# Designing a minibinder against GemA

The target is the GemA protein from Alphaproteobacteria, possibly a single domain of it.

Target sequence: MTSRRMTLAKIHIAKKDLGLSDDDYRFTLETVTGTDSCGNMSDRQLTKVLDHFKEKGWTPKKRQTFKAKSIHADVRLIYALWWDLHASGKLDCTKDQRRTALTRFVKRMTGIDNPEWLEGKNAQDIIEACKAMKKRKEK

Starting binder, a 75-residue minibinder: SRARTQRWIRNVQRFIREVRREIIAAKRLVEKLERRVARRGSDWARRWLAHEQEKFEGLKQEYRALKSILAALQA

Modelled complex:
Amino acid sequence: MTSRRMTLAKIHIAKKDLGLSDDDYRFTLETVTGTDSCGNMSDRQLTKVLDHFKEKGWTPKKRQTFKAKSIHADVRLIYALWWDLHASGKLDCTKDQRRTALTRFVKRMTGIDNPEWLEGKNAQDIIEACKAMKKRKEK
Amino acid sequence: SRARTQRWIRNVQRFIREVRREIIAAKRLVEKLERRVARRGSDWARRWLAHEQEKFEGLKQEYRALKSILAALQA
Repeated sequence: MTSRRMTLAKIHIAKKDLGLSDDDYRFTLETVTGTDSCGNMSDRQLTKVLDHFKEKGWTPKKRQTFKAKSIHADVRLIYALWWDLHASGKLDCTKDQRRTALTRFVKRMTGIDNPEWLEGKNAQDIIEACKAMKKRKEK
Repeated sequence: SRARTQRWIRNVQRFIREVRREIIAAKRLVEKLERRVARRGSDWARRWLAHEQEKFEGLKQEYRALKSILAALQA
């Protein structure tokens, strides 16, 4: 029994569990991989399809909920620095967008999806970046 | 340090290029899903469209934020 056959079985189960019509299923396959049939897919494409269905099968998309009690001191400093950057006009985002902008910045800089998971060098790198941005003076 | 600031400038410039590419791809996907919903608006297609619209808006916001960050680093 190959890994390919296991992946195919999971994809068929996901289609059933999500209640997809054949039409929606084929549209999804084509949109995600460029072909509307699993028979012509590479193993990489099959994994991409399965990953897509797993995302959709566990409810509407949601962000990780941050819990204040677990926030490391460095992370709290990062939030304060980020807030100051926004307040000083150095971030082109609305007040409501500040947290999302930080999350995306952290992911770009470190690869870490959740700023509250920052620690050690990764947290220090973000702190240093924020401080460097704060120290620059307007002309 | 000056060297560290230059490293961050290069990193942010790279991130801006990446986000621009992602915006183009996200726009294409949103437009494809909009056409699908307009022709055949299943619950699946509508939920997928809403998800990708949120992603597209987040990418545009990230682009603006990165441009502001770059300006601050270069000032």

All structures and binding changes described here are computational predictions, not experimental observations.

## Lys32 to Asn

Changing binder Lys32 to Asn leaves predicted affinity essentially unchanged. In the starting design, this first-helix lysine lies against target Phe27 and Thr31, hydrogen-bonds to Thr31 and forms a salt bridge with Glu30. Asparagine is shorter and uncharged, but the variant cannot be placed reliably on the target, so its contacts are unknown. The starting design stays.

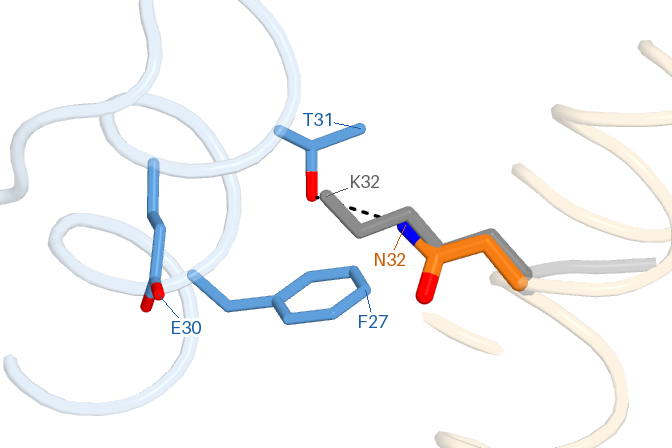
Binder Lys32 to Asn beside target Phe27, Glu30 and Thr31, with the old side chain in gray, the new one in orange and target residues in blue. The close-ups each come from a single predicted structure, whose polar contacts are dashed; some don't hold up in repeat predictions, and the text doesn't count them.

## Arg40 to Pro

Binder Arg40 to Pro is predicted to bind about as well as the starting design. The arginine sits in the loop between the binder's helices and pairs with target Asp23. Proline cannot form that salt bridge, and no dependable pose emerges to show how the loop responds. The change is dropped.

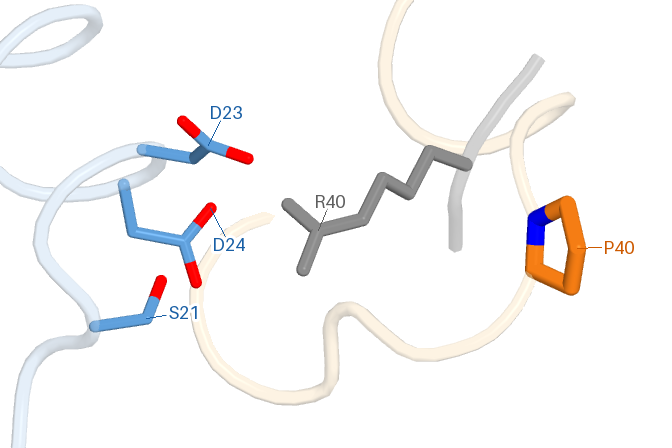
Binder Arg40 to Pro, with target Ser21, Asp23 and Asp24.

## Trp8 to Asp and Gly58 to Tyr

Together, binder Trp8 to Asp and Gly58 to Tyr make no appreciable difference to predicted binding. Trp8, in the first helix, rests against target Met109, Asp125 and Ala129, while Gly58, in the second, only grazes target Arg104. The variant's pose is uncertain, so the result says little about either position. Neither change is kept.

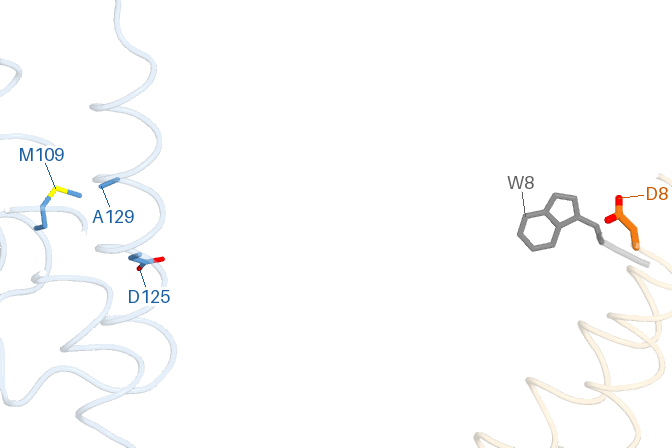
Binder Trp8 to Asp, with target Met109, Asp125 and Ala129.

## Trp48 to Phe

With binder Trp48 changed to Phe, predicted affinity holds level. This second-helix tryptophan covers target Phe27, Thr28, Thr31, Val32, His52 and Lys56. Phenylalanine offers a smaller ring, but without a trustworthy pose it is unclear whether it fills the same site. Trp48 remains.

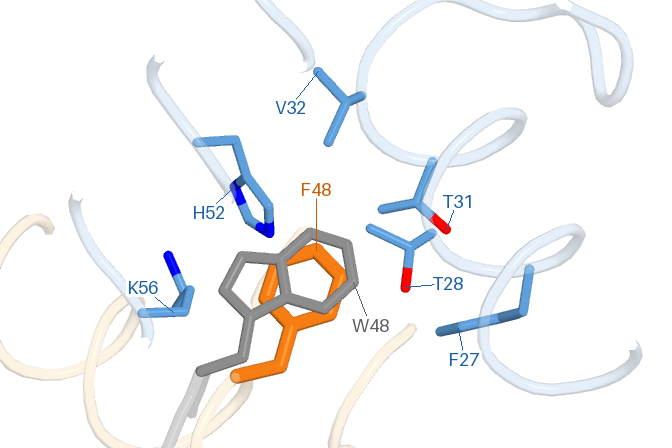
Binder Trp48 to Phe, with target Phe27, Thr28, Thr31, Val32, His52 and Lys56.

## Asn11 to Met

Changing binder Asn11 to Met is predicted to improve binding. The asparagine, in the first helix, has no consistent contact with the target, whereas methionine reaches target Phe105 and Met109. A longer, flexible, nonpolar side chain probably suits this hydrophobic patch better than a short amide does. This variant becomes the best design so far.

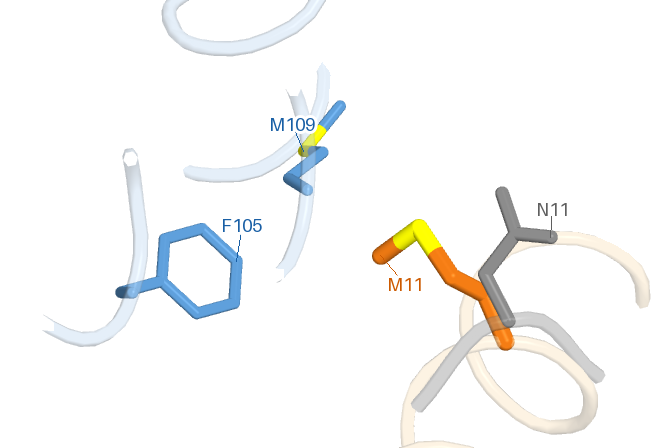
Binder Asn11 to Met, with target Phe105 and Met109.

## Trp8 to Phe

The modelled interface deteriorates when binder Trp8 becomes Phe. Both rings touch target Glu128, Ala129 and Ala132, but only tryptophan also reaches Met109. Elsewhere, binder Leu66 loses contact with target Phe105, and binder Ala72 gains a backbone hydrogen bond to target Arg136. In this design, the smaller ring may leave the hydrophobic surface less well covered. The best design so far keeps Trp8.

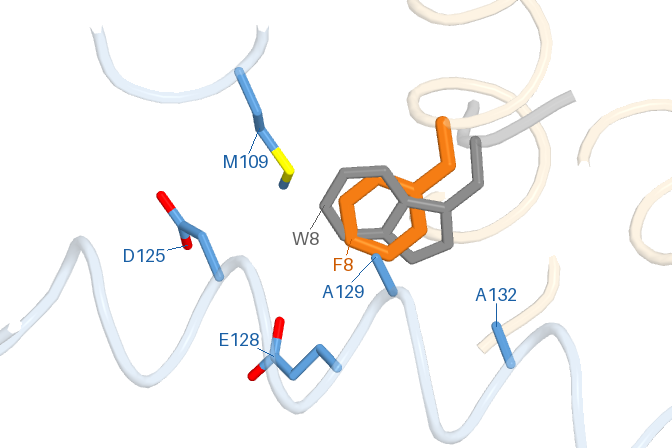
Binder Trp8 to Phe, with target Met109, Asp125, Glu128, Ala129 and Ala132.

## Ala65 to Leu

Predicted affinity increases sharply with binder Ala65 to Leu. Alanine, in the second helix, only brushes target Asp92, while leucine nestles against target Trp82, Leu91 and Ala101. The likely reason for the gain is that leucine fills a hydrophobic pocket that a methyl group leaves empty.

Binder Ala72 also comes to touch target Met133, although binder Trp8, Phe15 and Gln61 lose contact with target Ala132, Phe105 and Gln97, respectively. Leu65 joins Met11 in the best design so far.

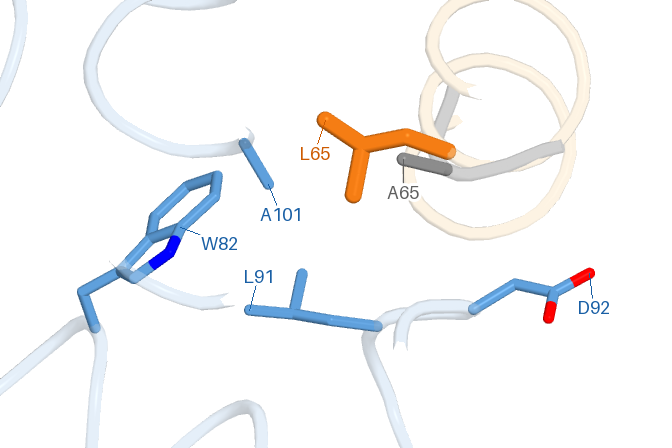
Binder Ala65 to Leu, with target Trp82, Leu91, Asp92 and Ala101.

## Ile69 to Glu

Binder Ile69 to Glu is predicted to impair binding severely. The isoleucine, a helical turn beyond Leu65, sits against target Phe105 and Met133. The variant has no reliable pose, but burying a carboxylate among these nonpolar side chains would be costly, which plausibly explains the loss. Ile69 is retained.

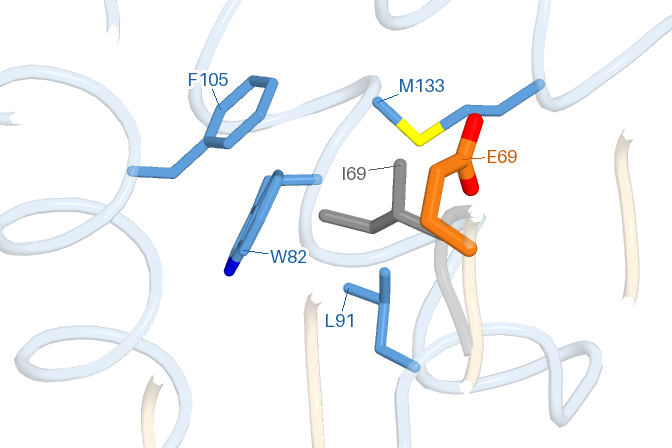
Binder Ile69 to Glu, with the variant overlaid on the earlier design's pose beside target Trp82, Leu91, Phe105 and Met133.

## Ile69 to Val

Changing binder Ile69 to Val has little effect on predicted affinity. Valine preserves the contacts with target Phe105 and Met133. It is also branched and nonpolar, so the site appears to tolerate a side chain one carbon smaller when its character is the same. The best design so far is unchanged.

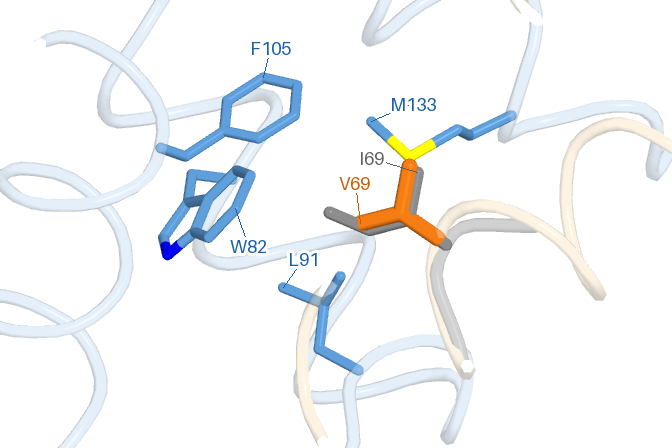
Binder Ile69 to Val, with target Trp82, Leu91, Phe105 and Met133.

## Glu18 to Arg

The variant with binder Glu18 changed to Arg is predicted to bind far worse. Glu18, in the first helix, forms a salt bridge with target Arg108. Arginine removes that pairing and puts a positive charge close to the target's own, so attraction probably gives way to repulsion. The glutamate stays.

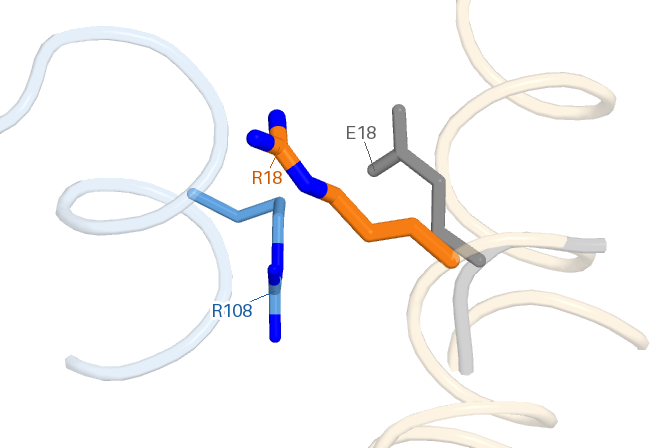
Binder Glu18 to Arg, with target Arg108.

## Arg36 to Glu and Glu52 to Met

Predicted binding stays about the same with binder Arg36 to Glu and Glu52 to Met. In the first helix, Glu36 still leans on target Phe27 but lacks the arginine's salt bridges to target Asp23 and Asp24. In the second, Met52 gives up a salt bridge to target Lys56 and finds no stable partner. Binder His51 also lets go of Lys56.

Binder Arg40 shifts its salt bridge from Asp23 to Asp24 while still touching Asp23. The contacts do not fully explain why the losses cost so little, though these charge pairs may simply contribute weakly. Neither change is carried forward.

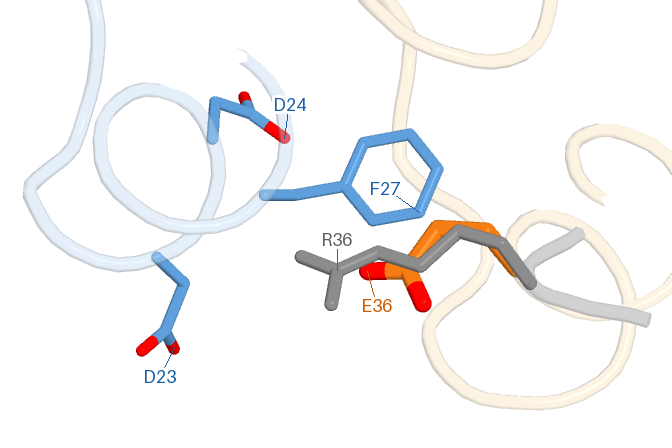
Binder Arg36 to Glu, with target Asp23, Asp24 and Phe27.

## Arg4 to Gln and Trp8 to Phe

The modelled interface improves when binder Arg4 to Gln is combined with Trp8 to Phe. Near the start of the first helix, Arg4 has no persistent target contact in the best design so far, whereas Gln4 hydrogen-bonds to target Glu128. Phe8 keeps the tryptophan's contacts with target Met109, Glu128 and Ala129, trading Asp125 for Ala132.

Phe8 alone was predicted to impair binding earlier, when it failed to reach Met109. That design also lacked Leu65, so the gain here cannot be assigned to either change alone. Both enter the best design so far.

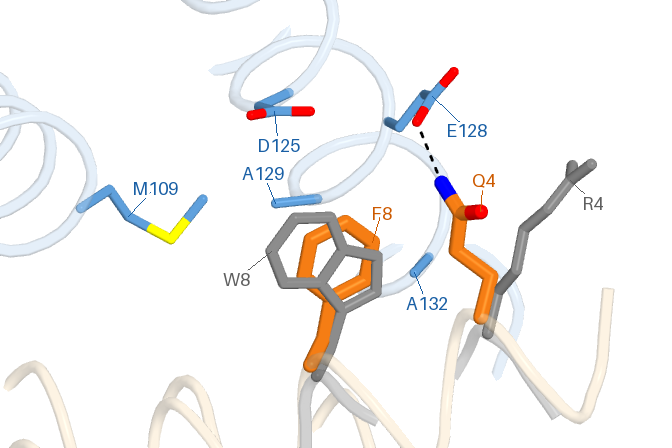
Binder Arg4 to Gln and Trp8 to Phe, with target Met109, Asp125, Glu128, Ala129 and Ala132.

## Phe8 to Asn

Predicted affinity decreases steeply with binder Phe8 to Asn. The ring spans target Met109, Glu128, Ala129 and Ala132, whereas asparagine merely skims the two alanines. A small polar group probably leaves this largely nonpolar surface uncovered. Asp8 showed no such penalty, but it came with another change, in an earlier design and without a dependable pose. Phe8 is kept.

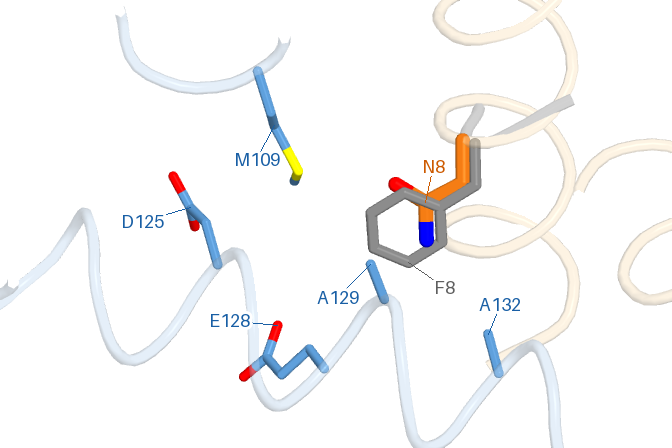
Binder Phe8 to Asn, with target Met109, Asp125, Glu128, Ala129 and Ala132.

## Leu65 to Trp

Binder Leu65 to Trp is predicted to bind neither better nor worse. Tryptophan gives up leucine's contacts with target Trp82 and Leu91 but keeps Ala101. It also lies along target Cys93, Gln97, Thr100 and Arg104 and hydrogen-bonds to the backbone of Asp92.

Polar contacts rearrange too: for example, binder Glu62 gains a salt bridge to target Arg104, while binder Gln61 loses its hydrogen bond to that residue. The broader contact may just offset the departure from leucine's pocket. Leu65 remains.

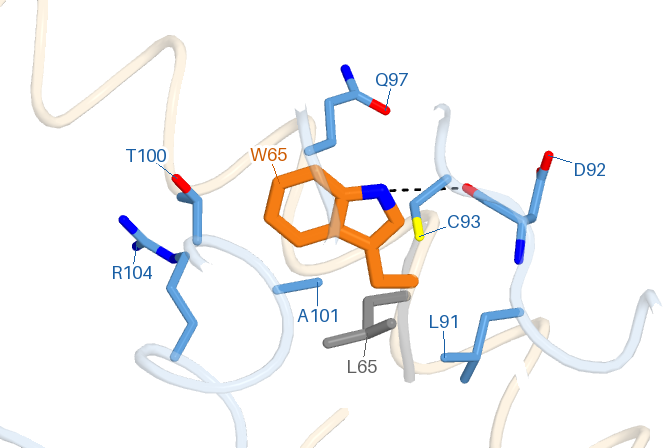
Binder Leu65 to Trp, with target Leu91, Asp92, Cys93, Gln97, Thr100, Ala101 and Arg104.

## Arg40 to Met

Changing binder Arg40 to Met leaves predicted affinity much as it was. The loop's salt bridge to target Asp23 dwindles to a glancing contact. Binder Arg36 gains a hydrogen bond to the Asp23 backbone, and binder Phe8 loses touch with target Met109. As with proline here, the result suggests that this salt bridge is dispensable. The change is not adopted.

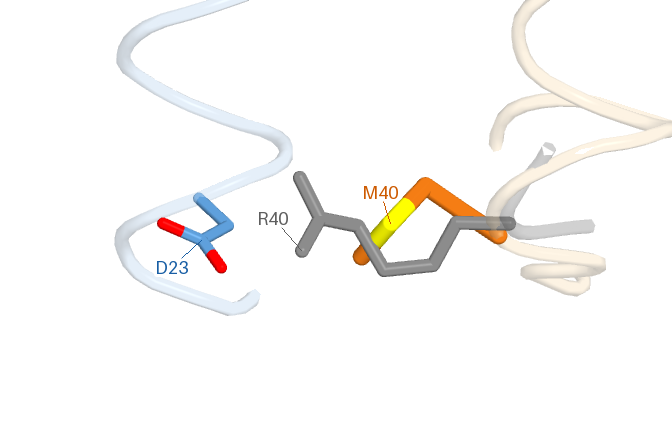
Binder Arg40 to Met, with target Asp23.

## Ile69 to Leu and Ala72 to Gly

Binder Ile69 to Leu with Ala72 to Gly is predicted to impair binding greatly. Leu69 keeps target Phe105 and Met133 and adds Met109 and Ala129. Gly72, late in the second helix, loses alanine's contacts with target Lys90 and Met133 and only grazes Ala132. Among other shifts, binder Gln4 and Phe8 both lose target Glu128.

Glycine removes a methyl group and tends to destabilize helices, while leucine's different shape may displace the binder. Either could be responsible, and both changes are dropped.

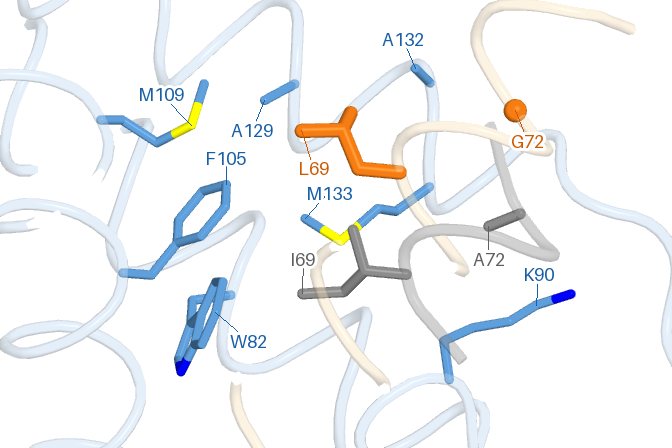
Binder Ile69 to Leu and Ala72 to Gly, with target Trp82, Lys90, Phe105, Met109, Ala129, Ala132 and Met133.

## Arg36 to Tyr and Glu62 to Tyr

The modelled interface deteriorates markedly with binder Arg36 to Tyr and Glu62 to Tyr. Tyr36 still touches target Phe27, but hydrogen bonds replace the salt bridges to Asp23 and Asp24. In the second helix, Glu62 rests against target Arg104 and pairs with Arg108. Tyr62 contacts both arginines and Phe105 and hydrogen-bonds to the target backbone, but has no charge to offer. Binder Gln4, His51 and Gln61 also lose hydrogen bonds to the target.

The variant containing Glu36 tolerated losing the Arg36 salt bridges, so suspicion falls on the lost charge at position 62 or the bulk of the rings, though neither change is tested alone. The best design so far stands.

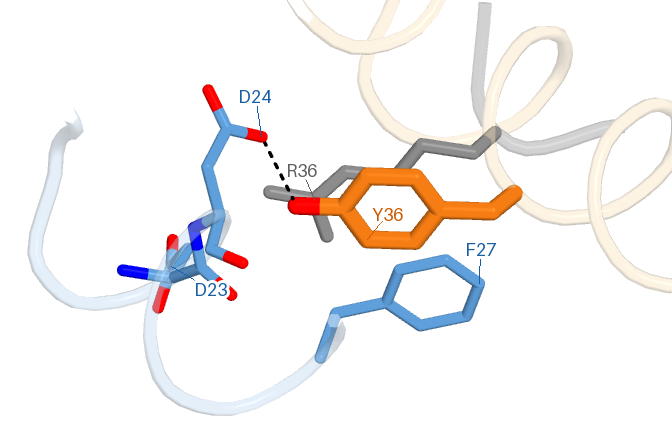
Binder Arg36 to Tyr, with target Asp23, Asp24 and Phe27.

## Leu33 to Asn

The variant with binder Leu33 changed to Asn is predicted to bind better. Both side chains, in the first helix, touch target Phe27. Binder Leu29 gains contact with target Thr31, while binder Lys32 loses its interactions with target Phe27, Glu30 and Thr31. The helix may settle slightly differently, but the contacts give no clear reason for the gain. Asn33 is carried forward.

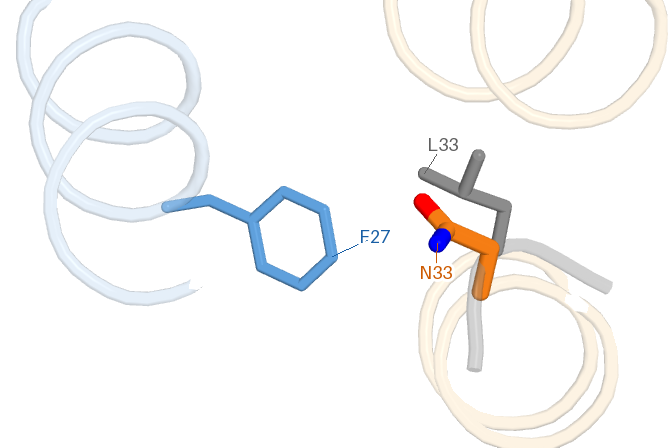
Binder Leu33 to Asn, with target Phe27.

## The final design

The best design overall carries Arg4 to Gln, Trp8 to Phe, Asn11 to Met, Leu33 to Asn and Ala65 to Leu. It is predicted to bind far better than the starting design, and its interface is modelled with confidence.

Final sequence: SRAQTQRFIRMVQRFIREVRREIIAAKRLVEKNERRVARRGSDWARRWLAHEQEKFEGLKQEYRLLKSILAALQA

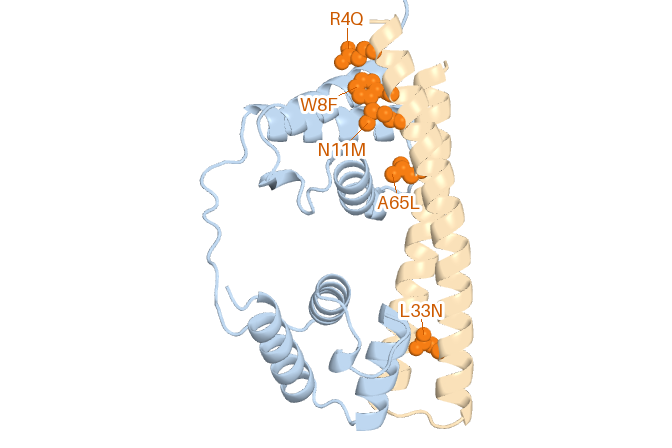
The whole final complex, with the target in pale blue, the binder in pale orange and side chains that differ from the start as orange spheres.

## What the predictions favor against GemA

The predictions chiefly favor nonpolar coverage of the target surface around Trp82, Leu91, Phe105, Met109 and Met133. Binder position 65 needs more bulk than alanine: leucine gives the largest predicted gain, and tryptophan adds nothing further. Position 69 suits isoleucine or valine, position 11 methionine, and position 8 an aromatic ring whose best size seems to depend on the surrounding design.

Opposite target Arg108, the predictions favor negative charge. The evidence is clearest for binder Glu18, and binder Glu22 and Glu62 pair with the same arginine.

At the other end of the interface, binder Trp44 lies against target Leu18, Leu20, Asp24 and Lys56, and binder Trp48 against target Thr28, His52 and Lys56, although no variant establishes how much they contribute. Asparagine is favored over leucine at binder position 33, while the salt bridges from binder Lys32, Arg36 and Arg40 appear expendable.

The changes to avoid in the binder are a positive charge at position 18, a carboxylate at 69 and a small polar residue in place of Phe8. The predictions also disfavor Leu69 combined with Gly72, and Tyr36 combined with Tyr62, even though both pairs create new contacts.